The target was Nodulation protein L.

Target sequence: MDILERMRRGELIRLDDPEYPVIEELITRAFRITGELNAGYHDAAETRAVMSELTGELIDETTWIVPPFYTDFGRFTRFGRNAFMNCGCTFMDRGGITIGDGVLIGPGVKLITENHAEEPELRRHVYGRPIVIGRKAWIGAGATVLPGVTVGENAIVAAGAVVTGDVPANAIVGGVPARVIRNIRQ

Starting nanobody (VHH), numbered sequentially rather than by an antibody scheme: EVQLVESGGGVVQPGGSLRLSCAASGFTFSNQVMYWYRQAAGIERELIASILKEIIIAYVDSVKGRFTISRDNSENTMYLQMNSLRAEDTGLYYCASSVKSSSGIYPDKKYWGQGTLVTVSS

Folding the sequences together gives this model.
Amino acid sequence: MDILERMRRGELIRLDDPEYPVIEELITRAFRITGELNAGYHDAAETRAVMSELTGELIDETTWIVPPFYTDFGRFTRFGRNAFMNCGCTFMDRGGITIGDGVLIGPGVKLITENHAEEPELRRHVYGRPIVIGRKAWIGAGATVLPGVTVGENAIVAAGAVVTGDVPANAIVGGVPARVIRNIRQ
Amino acid sequence: EVQLVESGGGVVQPGGSLRLSCAASGFTFSNQVMYWYRQAAGIERELIASILKEIIIAYVDSVKGRFTISRDNSENTMYLQMNSLRAEDTGLYYCASSVKSSSGIYPDKKYWGQGTLVTVSS
Repeated sequence: MDILERMRRGELIRLDDPEYPVIEELITRAFRITGELNAGYHDAAETRAVMSELTGELIDETTWIVPPFYTDFGRFTRFGRNAFMNCGCTFMDRGGITIGDGVLIGPGVKLITENHAEEPELRRHVYGRPIVIGRKAWIGAGATVLPGVTVGENAIVAAGAVVTGDVPANAIVGGVPARVIRNIRQ
Repeated sequence: EVQLVESGGGVVQPGGSLRLSCAASGFTFSNQVMYWYRQAAGIERELIASILKEIIIAYVDSVKGRFTISRDNSENTMYLQMNSLRAEDTGLYYCASSVKSSSGIYPDKKYWGQGTLVTVSS
């Protein structure tokens, strides 16, 4: 099982792993591509082309992404159809990020799938836990979603929230840490 | 005024190769994102490859490693080299372009070719 598969499965990836240079090369690639993305102006088609190179999969023409965008990997991010991501977002995606169809992502949102080991002697090593943003969810401006969280279908994450656990479908959550406020109107 | 004309389709055996061409006119070719789509009978068109400039390239998973998109800006032509063809690659292949709006703020207009048929069969 290669290091990318081990990382996707959530294994602790040691910096002294013999295959770690594969990870370093992909991180450097991500910084190069996001550097291009974030320099100057790009129209929607150009942005989508650069983002498709970054993620390694074609992004649907109905999905719109507004730079700047930040990541240290990009290869484990997938966007659905009819999605929108506003400017200034950060996806630390070594644990995997799935953006469902029709998702709205406000400016400055952080989706963080990456953890350092809790034990001080292992601290420098990294593992990931996936984030899934369910279809038609809306992530408010400046919200942070932590590793391993699923945001349910149609849910709303209020601006500035810190989401530490799963969000039920149709719920509105807010605060630090985020708590359910109510359900959406239907 | 904007024209995209595909060529190079044909009948080929599984495992074979074809090279498609898309001749473009009526716009500044070198600055535009160019695409290949394909459409099997009874199915929606599927975006399979994109290219911006000569180096910003993406593919759908089903064709990675088998298909290569490229462009020659001096000839206003985009290419799709298809290797290791499979029966499921059978379909109409379209080139498309997003041509920038005059303002640069509004969504770009997309133009389509007429398609070239690729048939992969024994």

All structures and shifts in binding described here came from prediction, not from measurement.

## Candidate 1: L52N

Relative to the starting design, L52N in CDR2 made the nanobody a poorer predicted binder. The leucine had rested against the target's helical residues E46 and A49, whereas the asparagine variant could not be placed reliably. A polar amide probably replaced that nonpolar contact badly. The parent sequence, meaning the best design so far, stayed unchanged.

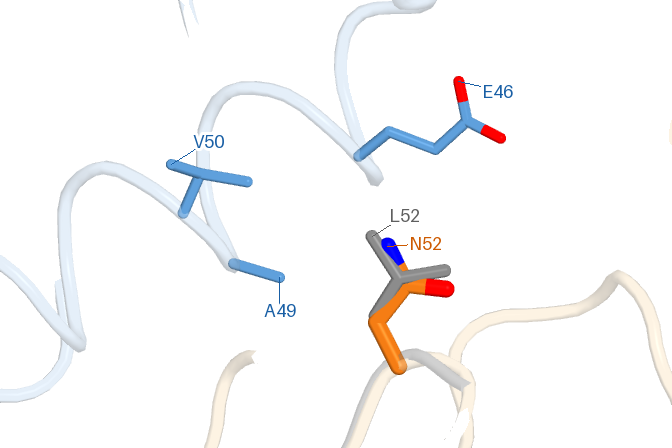
L52N laid onto the earlier pose, with the old side chain gray, the new one orange and target residues E46, A49 and V50 blue. Only one of the repeated predictions is pictured each time, with dashes for its possible hydrogen bonds; only those that persist from model to model count as bonds in the text.

## Candidate 2: G104P

With G104P installed in CDR3, the nanobody was predicted to be a superior binder. Glycine had only grazed target Y41, while proline lay against target W64 and hydrogen-bonded to it through the binder's backbone. Proline's ring suits an aromatic face and may also have steadied the loop. This became the parent sequence.

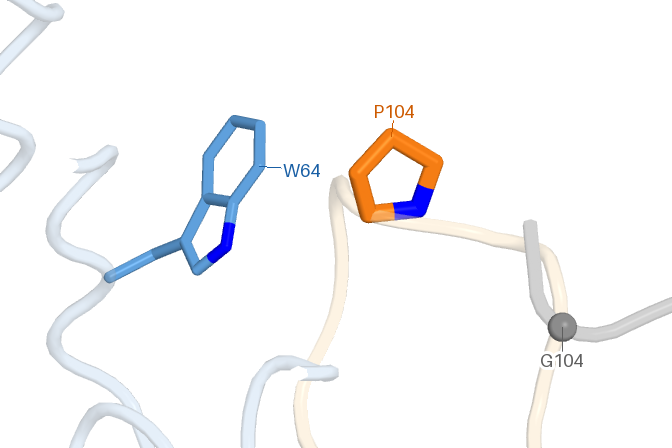
G104P beside target W64, with the old binder laid onto the new pose.

## Candidate 3: A58V

The binder was altered by A58V in CDR2, and its predicted grip loosened greatly. Alanine had fitted against target S52 and L58; with valine, no dependable arrangement emerged. The site probably lacked room for a branched side chain.

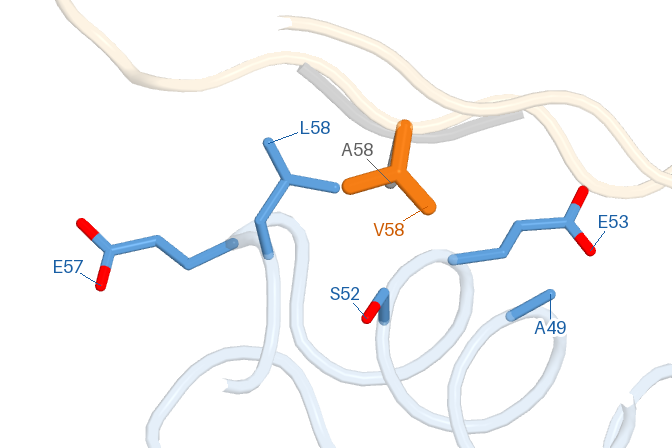
A58V laid onto the earlier pose, among target A49, S52, E53, E57 and L58.

## Candidate 4: L52A and P107N

Compared with the parent sequence, L52A and P107N together gave a far poorer predicted binder. Binder L52 had touched target E46 and A49, while P107 in CDR3 had no lasting partner. The new complex was uncertain, so lost packing and a looser loop were both possible causes.

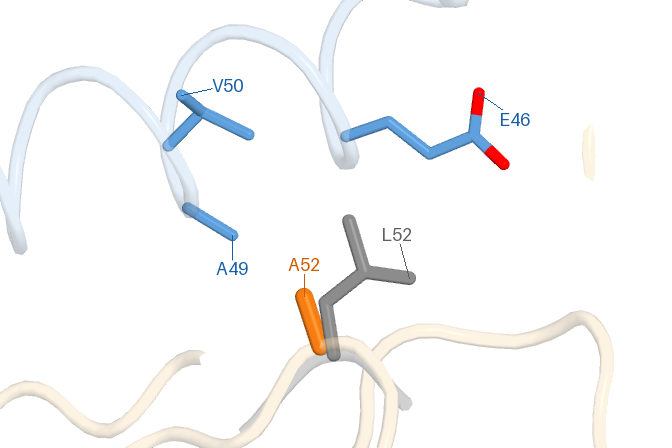
L52A laid onto the earlier pose, near target E46, A49 and V50.

## Candidate 5: I105G

With I105G in CDR3, the nanobody was computed to be a roughly equivalent binder. Isoleucine's contact with target W64 gave way to a hydrogen bond between the backbones of the glycine and target T62. Binder P104 also reached target F84, while binder D108 lost its hydrogen bond to the backbone of target A45. Gains and losses apparently balanced, and the change was not kept.

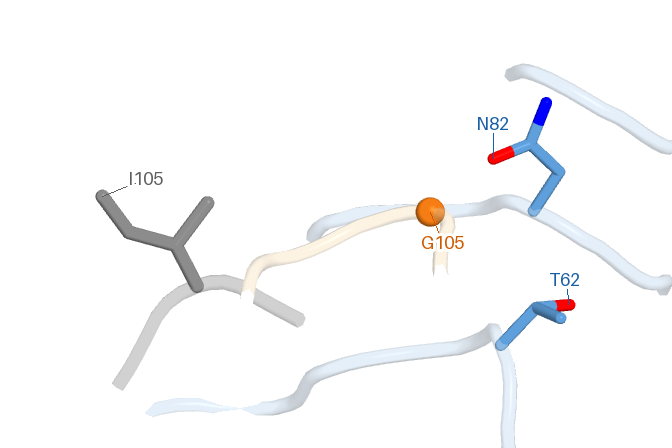
I105G near target T62 and N82, with the old binder laid onto the new pose.

## Candidate 6: L52F and K110A

The binder received L52F and K110A, and its modelled hold weakened. Phenylalanine kept leucine's contacts with target E46 and A49 and added H42 and V50. In CDR3, alanine gave up lysine's salt bridge to target E61 and made no stable contact instead. That loss may have outweighed the added packing, although the pair did not separate the effects.

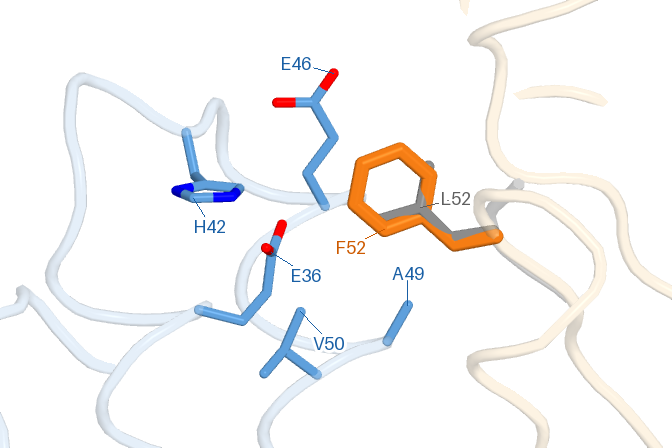
L52F among target E36, H42, E46, A49 and V50.

## Candidate 7: D108V

Against the parent sequence, D108V in CDR3 lowered predicted binding. Aspartate had lain against target A45, hydrogen-bonded to its backbone and formed a salt bridge with target R48, despite the nearby negative charge of target D43. Valine touched only D43. Relieving the repulsion apparently did not repay the lost interactions.

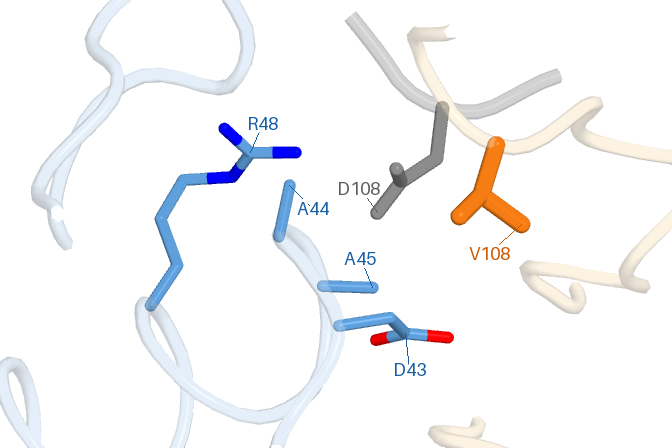
D108V near target D43, A44, A45 and R48.

## Candidate 8: A58D

With A58D in place, the nanobody was expected to be a markedly inferior binder. Alanine's fit against target S52 and L58 was replaced by an unreliable placement of the whole binder. Aspartate and valine differ in chemistry but both exceed alanine in size, which pointed to limited space.

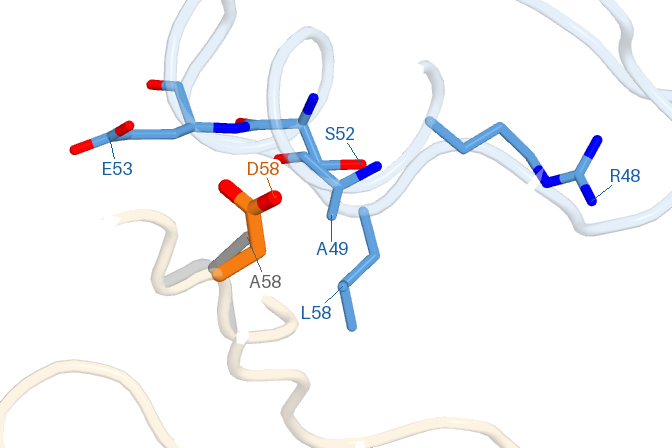
A58D laid onto the earlier pose, among target R48, A49, S52, E53 and L58.

## Candidate 9: K53H

K53H altered CDR2, and the predicted grip loosened. Lysine had formed a salt bridge with target E36, whereas histidine found no consistent partner. Being shorter and mostly neutral, it probably could not sustain that pairing.

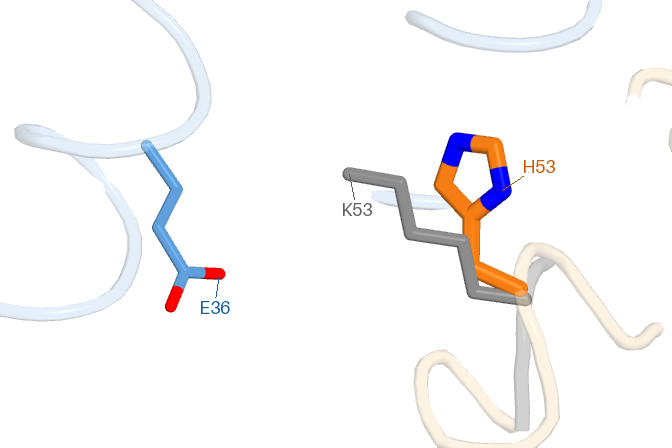
K53H beside target E36.

## Candidate 10: I57M

Relative to the parent sequence, I57M in CDR2 produced a poorer binder in the prediction. Isoleucine had merely brushed target E53, and the methionine variant had no well-defined binding position. The contacts did not explain this result.

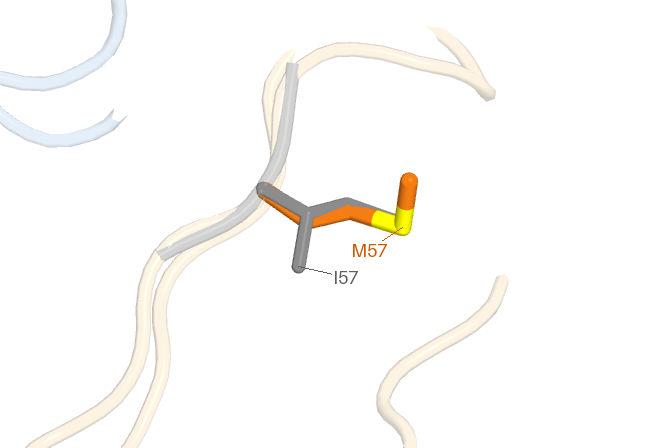
I57M, with no target residue close enough to be drawn.

## Candidate 11: I56R

Carrying I56R in CDR2, the nanobody was predicted to be far inferior. Isoleucine had covered A49, V50 and E53 on the target helix; with arginine, the complex could not be modelled with confidence. Despite the acidic residue nearby, this patch seemed to need a compact nonpolar side chain.

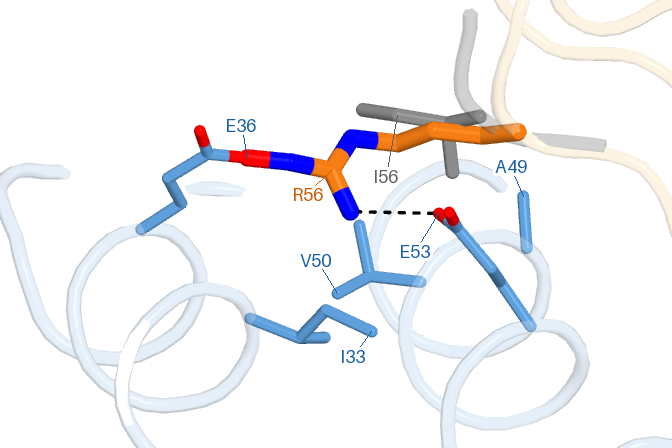
I56R near target I33, E36, A49, V50 and E53.

## Candidate 12: L52F and Y106P

The binder was altered by L52F and Y106P, and its computed grip tightened. Where leucine had met target E46 and A49, phenylalanine met H42, E46 and V50. In CDR3, tyrosine had lacked a regular partner, but proline settled against target T62 and W64. Either gain in packing could have helped, and neither change was tested alone. Both entered the parent sequence.

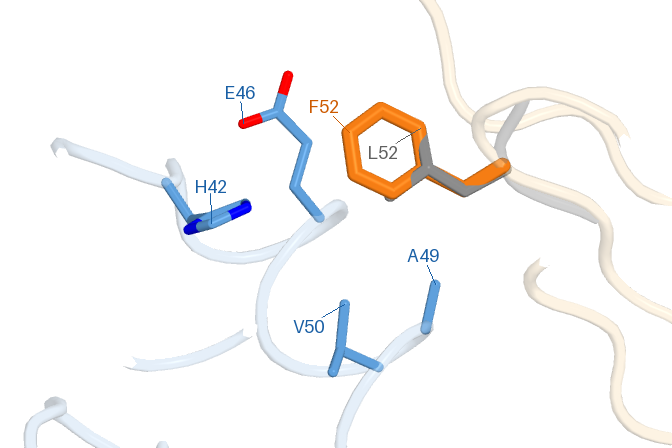
L52F among target H42, E46, A49 and V50.

## Candidate 13: I105R

Compared with the updated parent sequence, I105R made a better predicted binder. In this background, isoleucine no longer contacted the target steadily. Arginine lay against target W64, and binder F52 gained a contact with target A49. Arginine's flat, positive end often pairs well with aromatic rings, which may explain the gain. The change was carried forward.

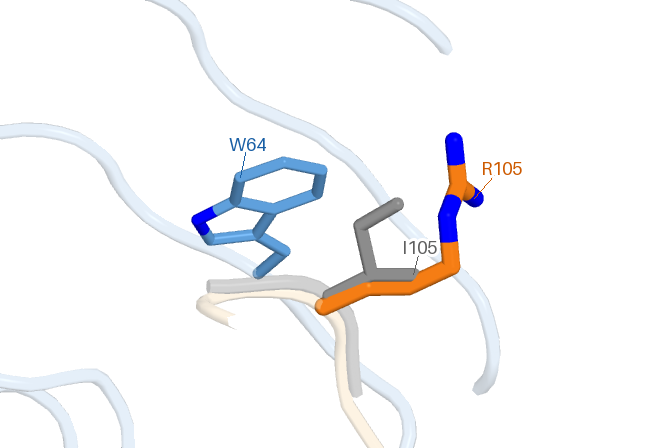
I105R beside target W64.

## Candidate 14: P104M and P106N

With P104M and P106N installed, the nanobody was modelled as an inferior binder. Methionine retained the contact with target W64 and added F84. Asparagine, however, only skimmed W64, where proline had engaged both it and target T62, and binder R105 also lost W64. The prolines may have shaped the loop around this tryptophan, though their separate roles remained unresolved.

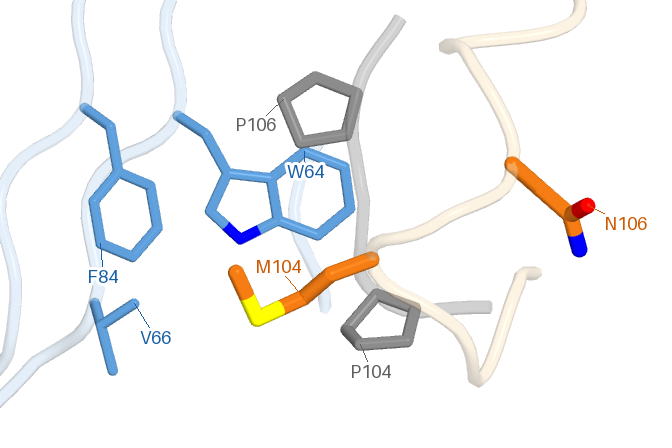
P104M and P106N near target W64, V66 and F84, with the old binder laid onto the new pose.

## Candidate 15: K110T

The binder received K110T, and its predicted hold weakened sharply. Lysine's salt bridge to target E61 vanished, with no lasting contact from threonine to replace it. Binder P106 also lost target T62, and binder D108 lost its salt bridge to target R48. The lysine therefore seemed to anchor much of CDR3, consistent with the decline in the candidate containing K110A.

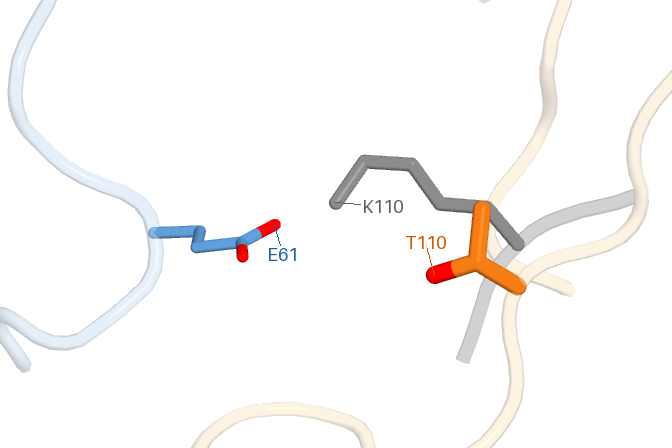
K110T beside target E61.

## Candidate 16: S50F and P107E

Relative to the parent sequence, S50F in CDR2 and P107E in CDR3 gave a much poorer predicted binder. Serine had scarcely reached target L58, while phenylalanine pressed against A49, S52 and L58. Proline had by now come to rest on target E61, a contact glutamate did not keep.

Elsewhere, binder Y37 gained a hydrogen bond to target E61, but binder A58 lost target S52 and binder K100 lost its salt bridge to target D43. Crowding by the ring or repulsion between the glutamates could have contributed; neither change could be blamed alone.

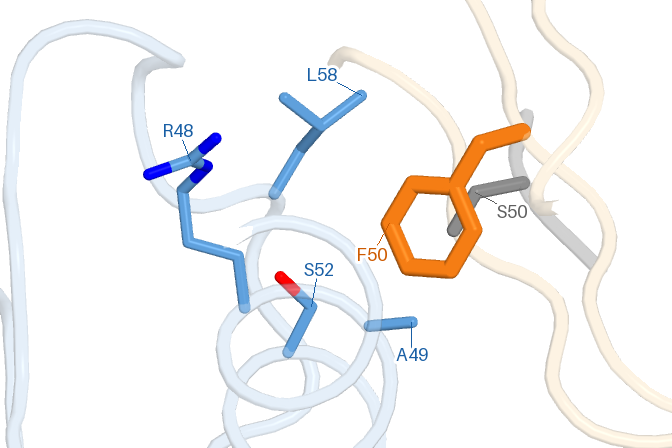
S50F among target R48, A49, S52 and L58.

## Candidate 17: F52K

With F52K in place, the nanobody was predicted to be a greatly inferior binder. Lysine preserved contacts with target E46, A49 and V50 and formed a salt bridge with E36, but lost H42. Binder P106 additionally touched target A44. The new contacts apparently could not replace a broad nonpolar surface, in keeping with the results for the asparagine and alanine variants at this position.

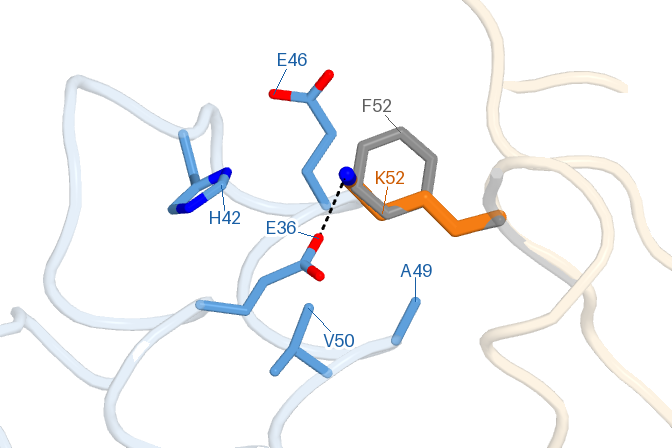
F52K among target E36, H42, E46, A49 and V50.

## The final design and the target's preferences

Candidate 13 was the best overall. It combined L52F, G104P, I105R and Y106P, had a confidently modelled interface and was predicted to bind far better than the starting design.

Final sequence: EVQLVESGGGVVQPGGSLRLSCAASGFTFSNQVMYWYRQAAGIERELIASIFKEIIIAYVDSVKGRFTISRDNSENTMYLQMNSLRAEDTGLYYCASSVKSSSPRPPDKKYWGQGTLVTVSS

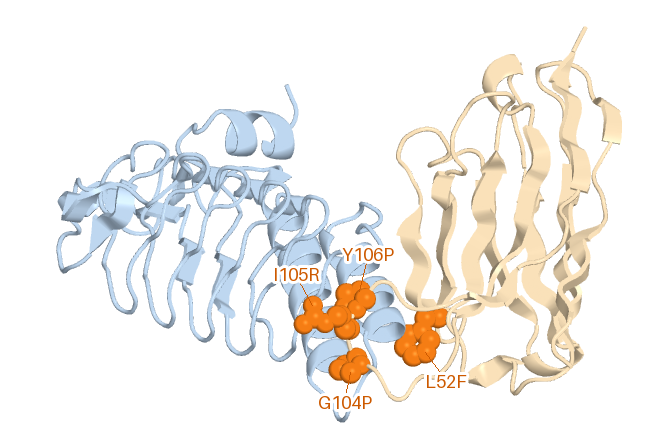
The whole final complex, with the target pale blue, the binder pale orange and side chains that differ from the start as orange spheres.

Along the target's helical surface, the predictions favored nonpolar side chains of the right size. These were a large one at binder position 52, where phenylalanine covered target H42, E46, A49 and V50, isoleucine at 56, and a small alanine at 58. Binder V33 and L47 added packing but were never varied. Around target W64, the favored CDR3 had prolines at 104 and 106 flanking arginine at 105, all three touching the tryptophan.

The predictions also favored complementary charges: binder K53 with target E36, binder D108 with target R48, and especially binder K110 with target E61. Binder K100 paired with target D43 and E46, although its importance was untested. They argued against breaking the tested salt bridges, enlarging position 58, placing polar or charged residues at 52 or 56, and putting methionine at 57. Replacing CDR3 prolines and adding bulk at 50 also fared poorly, but only paired changes supported those cautions.